Target: DUF397 domain-containing protein, from Streptomycetaceae (possibly one domain of a longer protein).

Target sequence: MTIANGIPSDEIAGVTWLKAQASLGAGECVEVASLPGGEVAVRNSRHPEGPALIFTKAELRAFLEGAKSSEFDGIAA

Starting antibody, heavy and light variable domains: VH: EVQLVQSGAEVKKPGSSVKVSCKASGYPLEGSAVHWVRQAPGQSLEWIGYILPYVGETDYNQKFKNRATLTVDNPTNTAYMELSSLRSEDTAFYYCVNFYDDTLYWGQGTLVTVSS VL: DIQLTQSPSTLSASVGDRVTITCRASESLSRLGINFLTWFQQKPGKAPKLLMYAADTLQSGVPSRFSGSGSGTEFTLTISSLQPDDFATYYCQQALNLRWSFGQGTKVEVK

Backbone model:
Amino acid sequence: MTIANGIPSDEIAGVTWLKAQASLGAGECVEVASLPGGEVAVRNSRHPEGPALIFTKAELRAFLEGAKSSEFDGIAA
Amino acid sequence: EVQLVQSGAEVKKPGSSVKVSCKASGYPLEGSAVHWVRQAPGQSLEWIGYILPYVGETDYNQKFKNRATLTVDNPTNTAYMELSSLRSEDTAFYYCVNFYDDTLYWGQGTLVTVSS
Amino acid sequence: DIQLTQSPSTLSASVGDRVTITCRASESLSRLGINFLTWFQQKPGKAPKLLMYAADTLQSGVPSRFSGSGSGTEFTLTISSLQPDDFATYYCQQALNLRWSFGQGTKVEVK
Repeated sequence: MTIANGIPSDEIAGVTWLKAQASLGAGECVEVASLPGGEVAVRNSRHPEGPALIFTKAELRAFLEGAKSSEFDGIAA
Repeated sequence: EVQLVQSGAEVKKPGSSVKVSCKASGYPLEGSAVHWVRQAPGQSLEWIGYILPYVGETDYNQKFKNRATLTVDNPTNTAYMELSSLRSEDTAFYYCVNFYDDTLYWGQGTLVTVSS
Repeated sequence: DIQLTQSPSTLSASVGDRVTITCRASESLSRLGINFLTWFQQKPGKAPKLLMYAADTLQSGVPSRFSGSGSGTEFTLTISSLQPDDFATYYCQQALNLRWSFGQGTKVEVK
């Protein structure tokens, strides 16, 4: 199966979707998964059959560093 | 059925080690942190540490850092807590705790008794 | 690490009483408008049960006589009219980060 941007998330087989503990009680969160081909998938857990976004590891790493530096906190406020 | 099932009670001598297992049924354990918590009879809850099963990263309460080891065997969907150099003060119920879906699941607890 | 102090340690009450338990944190548990304080209920011989999260939000299936309030460093769990099922020990827990800590517990017992 080819894994490209917009793939239905429930069609991605053999992956573990990771969720932060801070999502407790929301049921709605960002989930991430490592793909067999070395890329990463991101989904909205409110729509588990909805589209996933596919990123390179380098793209996810840059996002994580920005989040750790609070660069995106204002959007979540 | 979604649950965490722990290994049975253990009786140990001072100076020995114990390894408690915690198997997740009905869901993959590796999606979120696994915590270990203990409670001596009649006492408060005490956090031991956590493991991130996907990457194997761990962190510990300083009290246990040199004696506790947390591991996960992802193929068997099982987490382990090993506590070494046991003392009588380590007599307690040991619990694994995992976040799944939208709640915290607790194992049933494992009584570890340390006595001569 | 974040220390949590509960008061009182033991509380004697009768069915129908209003019960209030407090939890004080050594540093703020508030981040981006969310208070990361969890409450557990534990009965003898059983694992703790998740009662409340985010300081004031009831877990599914928890009776509405339980309520929570507070922010920052001071939090309160209230039982509006104590029922026989509510005699138990209550723990607060900080959920701001993965290095968990618990309050020492508050035992609610029959007067």

Every structure and every outcome here is computed, not measured: a change in binding means a shift in how a structure prediction model rates the variant's interface. Residues are numbered sequentially along each chain shown; H: marks the antibody's heavy chain and L: its light chain.

## Candidate 1

Q: True or false: compared with the baseline, here the starting antibody, the mutations H:Glu30Tyr, H:Phe99His and H:Asp102Asn together change binding to the target very little.

A: False; binding is predicted to deteriorate by a wide margin, so the baseline stays. In the baseline, H:Glu30 in CDR-H1 hydrogen-bonds to target Thr16. In CDR-H3, H:Phe99 lies against target Lys19, Ala20, Gln21, Ser23 and Leu24, while H:Asp102 sits on Gly25 and its side chain bonds to the backbone of Gly27. With the three mutations, the model finds no placement it trusts. One likely contributor is His99, more polar than Phe and so less suited to Ala20 and Leu24, but the three changes can't be separated.

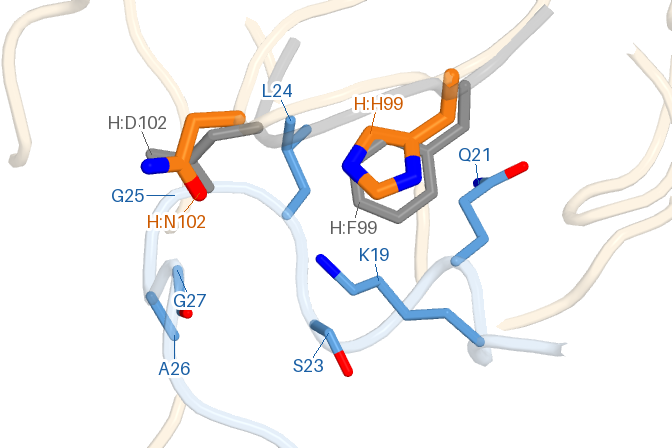
H:Asp102Asn and H:Phe99His laid onto the earlier design's pose, with target Lys19, Gln21, Ser23, Leu24, Gly25, Ala26 and Gly27; old side chains are gray, new ones orange and target residues blue. Here and below, any dashes link polar atoms that lie close in one sampled model; only those that persist from model to model count as bonds in the text.

## Candidate 2

Q: Should I prioritize H:Tyr54Met plus L:Tyr53Phe when choosing which binders to make?

A: No, deprioritize the pair; predicted binding falls, and the baseline is unchanged. H:Tyr54, in CDR-H2, rests on target Leu18 and Ser34. L:Tyr53, a light-chain framework residue, covers target Leu24 and Gly25, and its side chain hydrogen-bonds to the backbone of Gly25. The variant has no reliable modelled pose. Phe has no hydroxyl, so L:Phe53 cannot make that side-chain bond, which may be part of the loss; Met54 may contribute too.

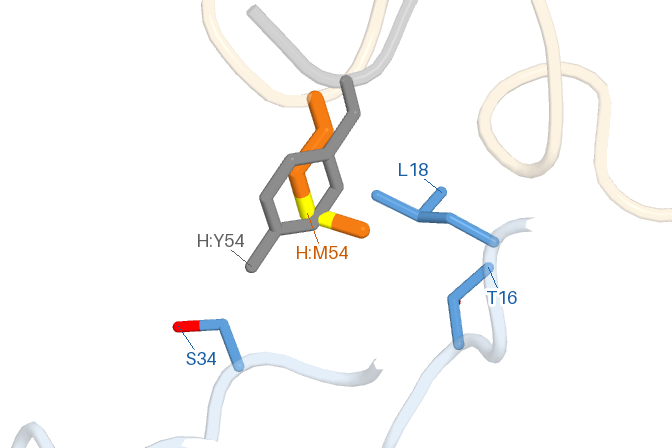
H:Tyr54Met with target Thr16, Leu18 and Ser34.

## Candidate 3

Q: Is the variant carrying H:Asp101Ser and H:Thr103Val predicted to bind the target more strongly?

A: No, it appears to bind much more weakly, and the baseline holds. Both residues are in CDR-H3, yet neither does much at the interface: H:Asp101 has no steady contact with the target, and H:Thr103 only grazes target Leu24. The model loses confidence in the complex all the same. The contacts don't explain so large a drop. It is a reminder that a residue with little direct contact can still matter to the prediction.

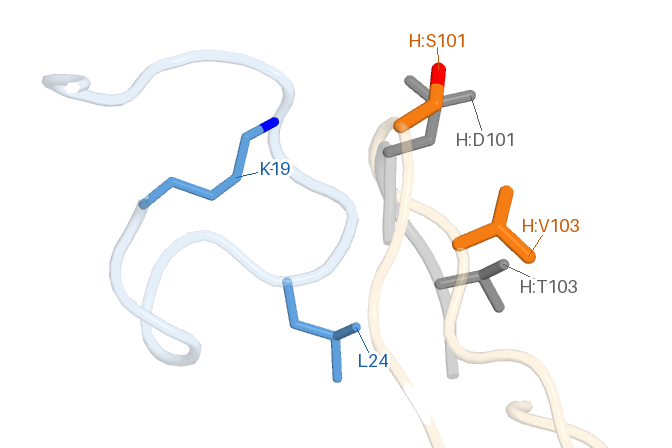
H:Thr103Val and H:Asp101Ser with target Lys19 and Leu24.

## Candidate 4

Q: Should I expect H:Gly31Asn, H:Ser32Glu and H:Asp102Gln to boost binding?

A: No, expect a steep decline in the prediction; the baseline remains. H:Gly31 and H:Ser32 are neighbors in CDR-H1. The first forms a backbone-to-backbone hydrogen bond with target Lys19, and the second lightly touches Lys19 and Gln21. H:Asp102 makes its Gly25 and Gly27 contacts from CDR-H3. None of this survives in a pose the model trusts. Asn and Glu are bulkier than Gly and Ser, so crowding in CDR-H1 is a plausible cause, though Gln102 changes at the same time.

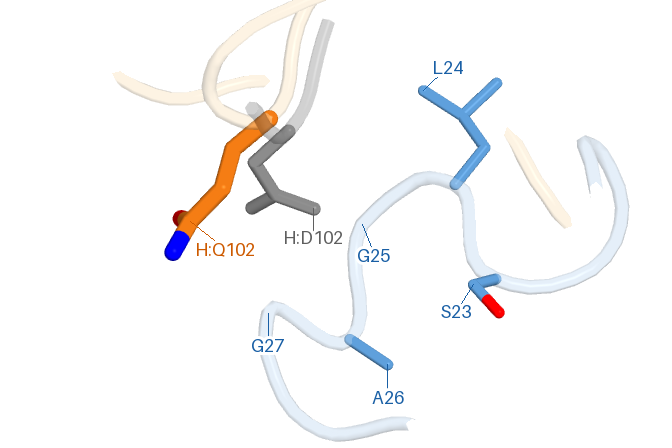
H:Asp102Gln laid onto the earlier design's pose, with target Ser23, Leu24, Gly25, Ala26 and Gly27.

## Candidate 5

Q: True or false: compared with the baseline, H:Ser32Gln, H:Phe99Met and H:Asp102Leu change binding to the target very little.

A: False; binding is predicted to deteriorate sharply, and the baseline stands. The variant touches the light contact of H:Ser32, the broad contact of H:Phe99 across target Lys19 to Leu24, and the Gly25 and Gly27 contacts of H:Asp102. No dependable arrangement replaces them. Met99 is nonpolar like Phe but has no aromatic ring, which hints that greasiness alone may not be enough there. The blame still can't be assigned to one mutation.

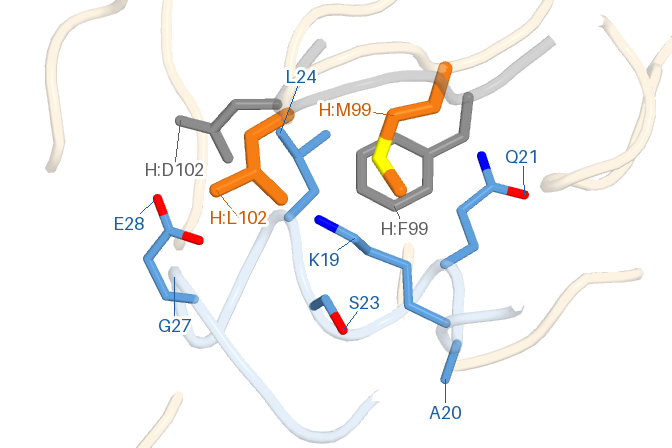
H:Asp102Leu and H:Phe99Met with target Lys19, Ala20, Gln21, Ser23, Leu24, Gly27 and Glu28.

## Candidate 6

Q: Should I prioritize H:Phe99Ile, L:Leu32His and L:Leu98Ser when choosing which binders to make?

A: No, deprioritize it; predicted binding falls heavily, and the baseline is kept. Besides H:Phe99, this candidate alters two light-chain contacts: L:Leu32 in CDR-L1 sits against target Asp73, and L:Leu98 in CDR-L3 against target Gln21. The model has no firm pose for the result. Ile99 stays nonpolar but loses the ring, a possible reason for the drop; the two more polar light-chain residues may also share in it.

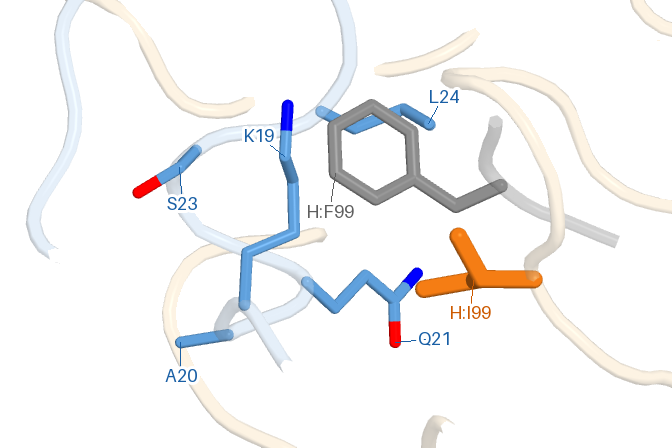
H:Phe99Ile with target Lys19, Ala20, Gln21, Ser23 and Leu24.

## Candidate 7

Q: Is the variant with H:Asp102Phe and L:Thr57Asn predicted to bind the target more strongly?

A: Yes, it appears to bind more strongly, and it becomes the new baseline. H:Asp102 gives up its side-chain bond to the Gly27 backbone. H:Phe102 instead spreads over target Lys19, Ser23, Gly27, Glu28 and Cys29, and its backbone pairs with that of Gly25. L:57, in CDR-L2, has no steady target contact before or after. The larger aromatic side chain probably helps by covering more of the target, although the two mutations are not tested apart.

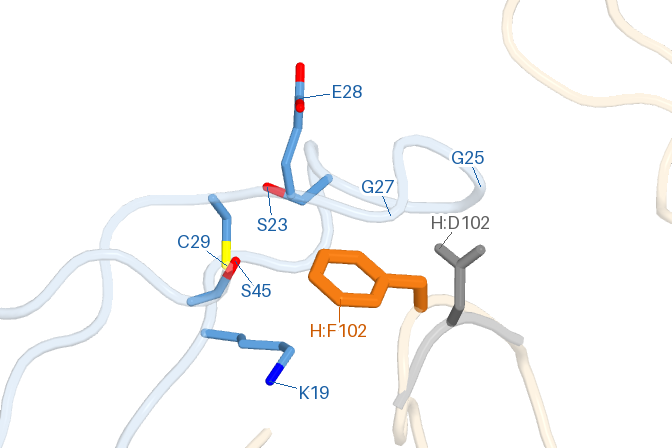
H:Asp102Phe with target Lys19, Ser23, Gly25, Gly27, Glu28, Cys29 and Ser45.

## Candidate 8

Q: Should I expect H:Tyr54Glu and H:Leu104Phe to boost binding?

A: No, expect a marked decline in predicted binding; the baseline does not move. In the current baseline H:Tyr54 lies on target Leu18 and Ser34 and also hydrogen-bonds to Ser34, while H:Leu104, at the end of CDR-H3, covers target Leu24. Neither contact can be read in the variant, whose pose is not credible to the model. Glu puts a negative charge where an aromatic ring had met nonpolar Leu18, a likely mismatch, but Phe104 could also be at fault.

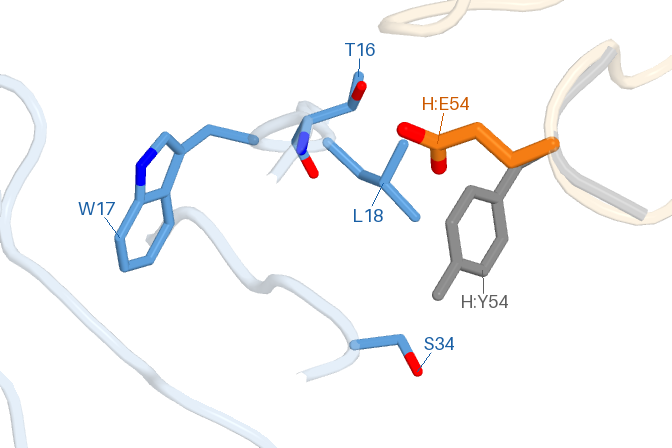
H:Tyr54Glu laid onto the earlier design's pose, with target Thr16, Trp17, Leu18 and Ser34.

## Candidate 9

Q: True or false: compared with the baseline, H:Phe102Thr and L:Arg31Leu change binding to the target very little.

A: False; predicted binding deteriorates greatly, and the baseline is retained. H:Phe102 is the residue that spans target Lys19, Ser23, Gly27, Glu28 and Cys29. L:Arg31, in CDR-L1, has no steady contact to lose. The modelled complex is no longer trustworthy. Thr is far smaller than Phe and has no ring, so it probably cannot cover the same surface; a role for L:Leu31 isn't excluded.

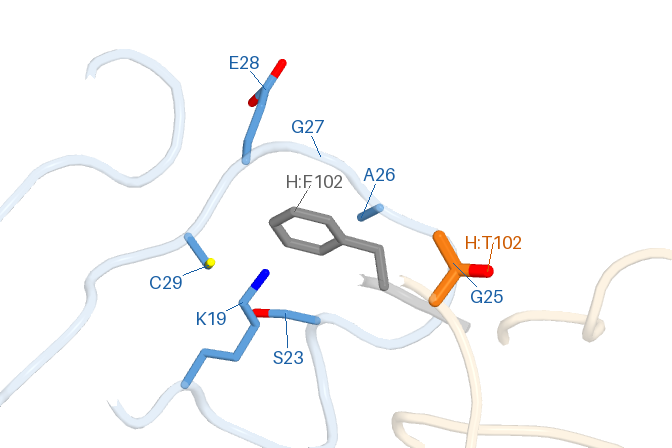
H:Phe102Thr with target Lys19, Ser23, Gly25, Ala26, Gly27, Glu28 and Cys29.

## Candidate 10

Q: Should I prioritize H:Phe102Asp together with L:Gln59Ala when choosing which binders to make?

A: No, deprioritize it; binding is predicted to fall, and the baseline stays in place. This time the pose can be read. H:Asp102 makes only glancing contact with target Lys19, Ser23, Leu24, Gly25 and Ala26, where Phe had held a broad patch and a backbone bond to Gly25. L:59, in CDR-L2, touches nothing steadily in either version. The smaller, charged side chain likely gives up useful surface.

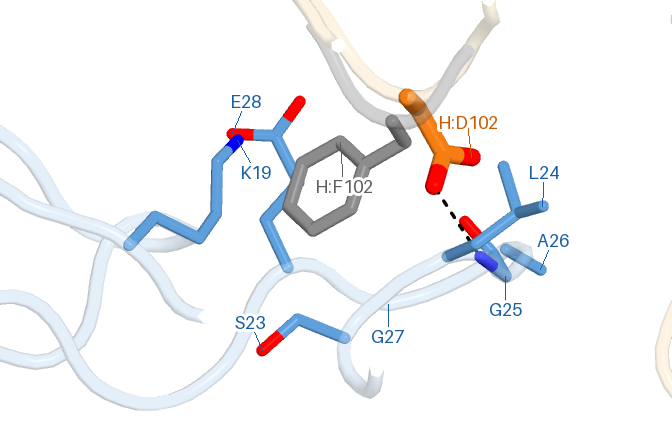
H:Phe102Asp with target Lys19, Ser23, Leu24, Gly25, Ala26, Gly27 and Glu28.

## Candidate 11

Q: Is the variant with H:Ser32Gly and H:Thr103Tyr predicted to bind the target more strongly?

A: Yes, it appears to bind more strongly, and it takes over as the baseline. The direct contacts barely shift: H:Ser32 loses a faint touch on target Lys19, and H:Tyr103 brushes Leu24 about as lightly as Thr did. Elsewhere H:Tyr54 gains target Thr16, while H:Phe99 lets go of Ser23 and L:Trp100 of Gln21. With gains and losses this mixed, the contacts don't account for the improvement, and neither mutation can claim it.

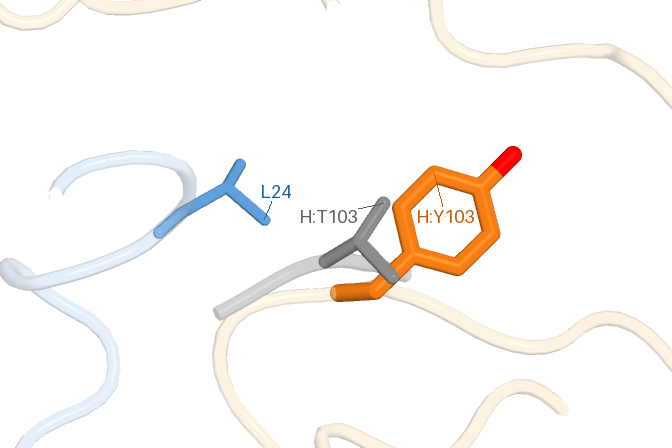
H:Thr103Tyr with target Leu24.

## Candidate 12

Q: Should I expect H:Leu29Ile and H:Phe102Asp to boost binding?

A: No, expect a decline in the prediction; the baseline persists. H:29, in CDR-H1, has no steady contact either way. H:Asp102 forms a salt bridge with target Lys19, keeps the backbone bond to Gly25 and bonds through its side chain to the Gly27 backbone; H:Asp101 adds a second salt bridge to Lys19. Even so, the variant ranks lower. Opposite charges suit each other here, but they apparently don't make up for the aromatic surface lost with Phe.

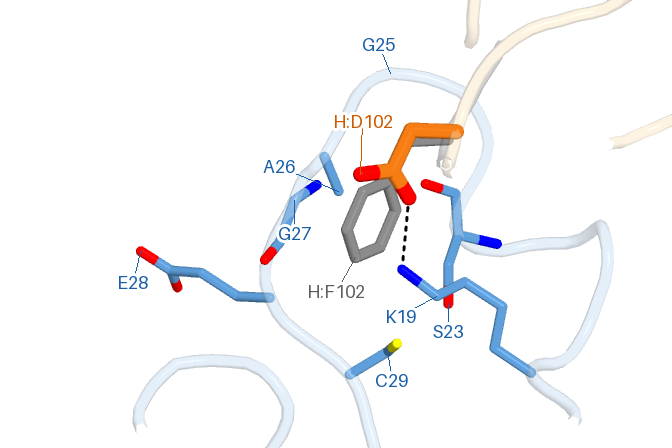
H:Phe102Asp with target Lys19, Ser23, Gly25, Ala26, Gly27, Glu28 and Cys29.

## Candidate 13

Q: True or false: compared with the baseline, H:Glu30Ser, H:Ala33Leu and H:Leu104Val change binding to the target very little.

A: False; binding is predicted to deteriorate severely, and the baseline survives. H:Glu30 hydrogen-bonds to target Thr16, H:Ala33 (also CDR-H1) slightly touches Gln21, and H:Leu104 covers Leu24. The model cannot place the variant with confidence. Ser is shorter than Glu and lacks its charged group, so the Thr16 contact may be lost, but the larger Leu33 and smaller Val104 are equally open to suspicion.

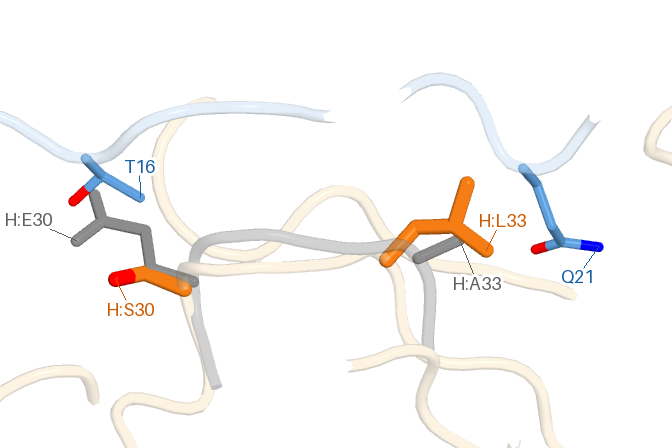
H:Glu30Ser and H:Ala33Leu laid onto the earlier design's pose, with target Thr16 and Gln21.

## Candidate 14

Q: Should I prioritize H:Tyr54Phe, H:Phe99Val and H:Asp101Glu when choosing which binders to make?

A: No, deprioritize it; predicted binding drops a long way, and the baseline carries on. H:Tyr54 touches target Thr16, Leu18 and Ser34 and bonds through its side chain to the Ser34 backbone. H:Phe99 covers Lys19, Ala20, Gln21 and Leu24, and H:Asp101 just reaches Lys19. The variant yields no convincing pose. Val99 is nonpolar but small and ringless, so it probably fills less of the space Phe occupies; the other two mutations remain possible causes.

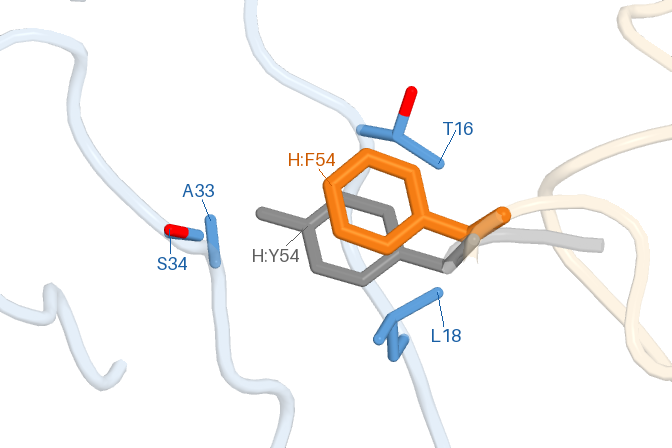
H:Tyr54Phe with target Thr16, Leu18, Ala33 and Ser34.

## Candidate 15

Q: Is the variant with H:Pro28Thr, H:Val55Asn and L:Phe36Tyr predicted to bind the target more strongly?

A: Yes, it appears to bind more strongly, and it replaces the baseline. H:28 in CDR-H1 and H:55 in CDR-H2 have no steady target contact before or after, and L:36 in CDR-L1 rests on target Ala22 as either Phe or Tyr. H:Tyr54 even loses its contacts with Thr16 and Ser34. The listed contacts therefore don't explain the gain, and it belongs to the three mutations jointly.

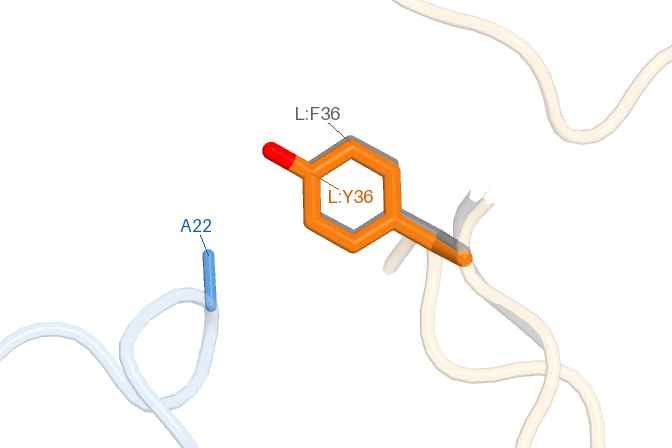
L:Phe36Tyr with target Ala22.

This last baseline is the best design overall, predicted to bind far better than the starting antibody.

Final design: VH: EVQLVQSGAEVKKPGSSVKVSCKASGYTLEGGAVHWVRQAPGQSLEWIGYILPYNGETDYNQKFKNRATLTVDNPTNTAYMELSSLRSEDTAFYYCVNFYDFYLYWGQGTLVTVSS VL: DIQLTQSPSTLSASVGDRVTITCRASESLSRLGINYLTWFQQKPGKAPKLLMYAADNLQSGVPSRFSGSGSGTEFTLTISSLQPDDFATYYCQQALNLRWSFGQGTKVEVK

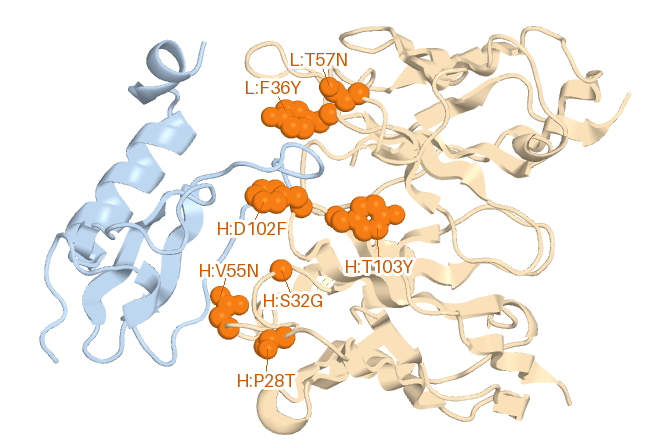
The whole final complex, target pale blue and binder pale orange, with the side chains that differ from the start as orange spheres.

## What this target wants from a binder

The predictions favor a heavy-chain-led interface on the target's loop from Thr16 to Cys29. The clearest lesson is at H:102, where a large aromatic, Phe, is best supported: Asp ranks lower both times it returns, each time beside a mutation with no steady contact, and even with salt bridges to Lys19. Thr, Asn, Gln and Leu also fare badly there, though always in company.

At H:99 the predictions favor keeping Phe; His, Met, Ile and Val all appear in failing combinations. Keeping H:Tyr54 against Leu18, H:Leu104 against Leu24 and H:Glu30 near Thr16 is sensible too, but no mutation at these positions is tested alone. At H:32, small Gly appears in a gain while Glu and Gln appear in losses, which tentatively favors little bulk. On the light chain, nonpolar L:Leu32 and L:Leu98, and L:Tyr53 with its hydroxyl, are worth preserving with the same caution.

What to avoid, on these predictions, is trading broad aromatic contact for small or charged side chains, or changing several contact residues at once.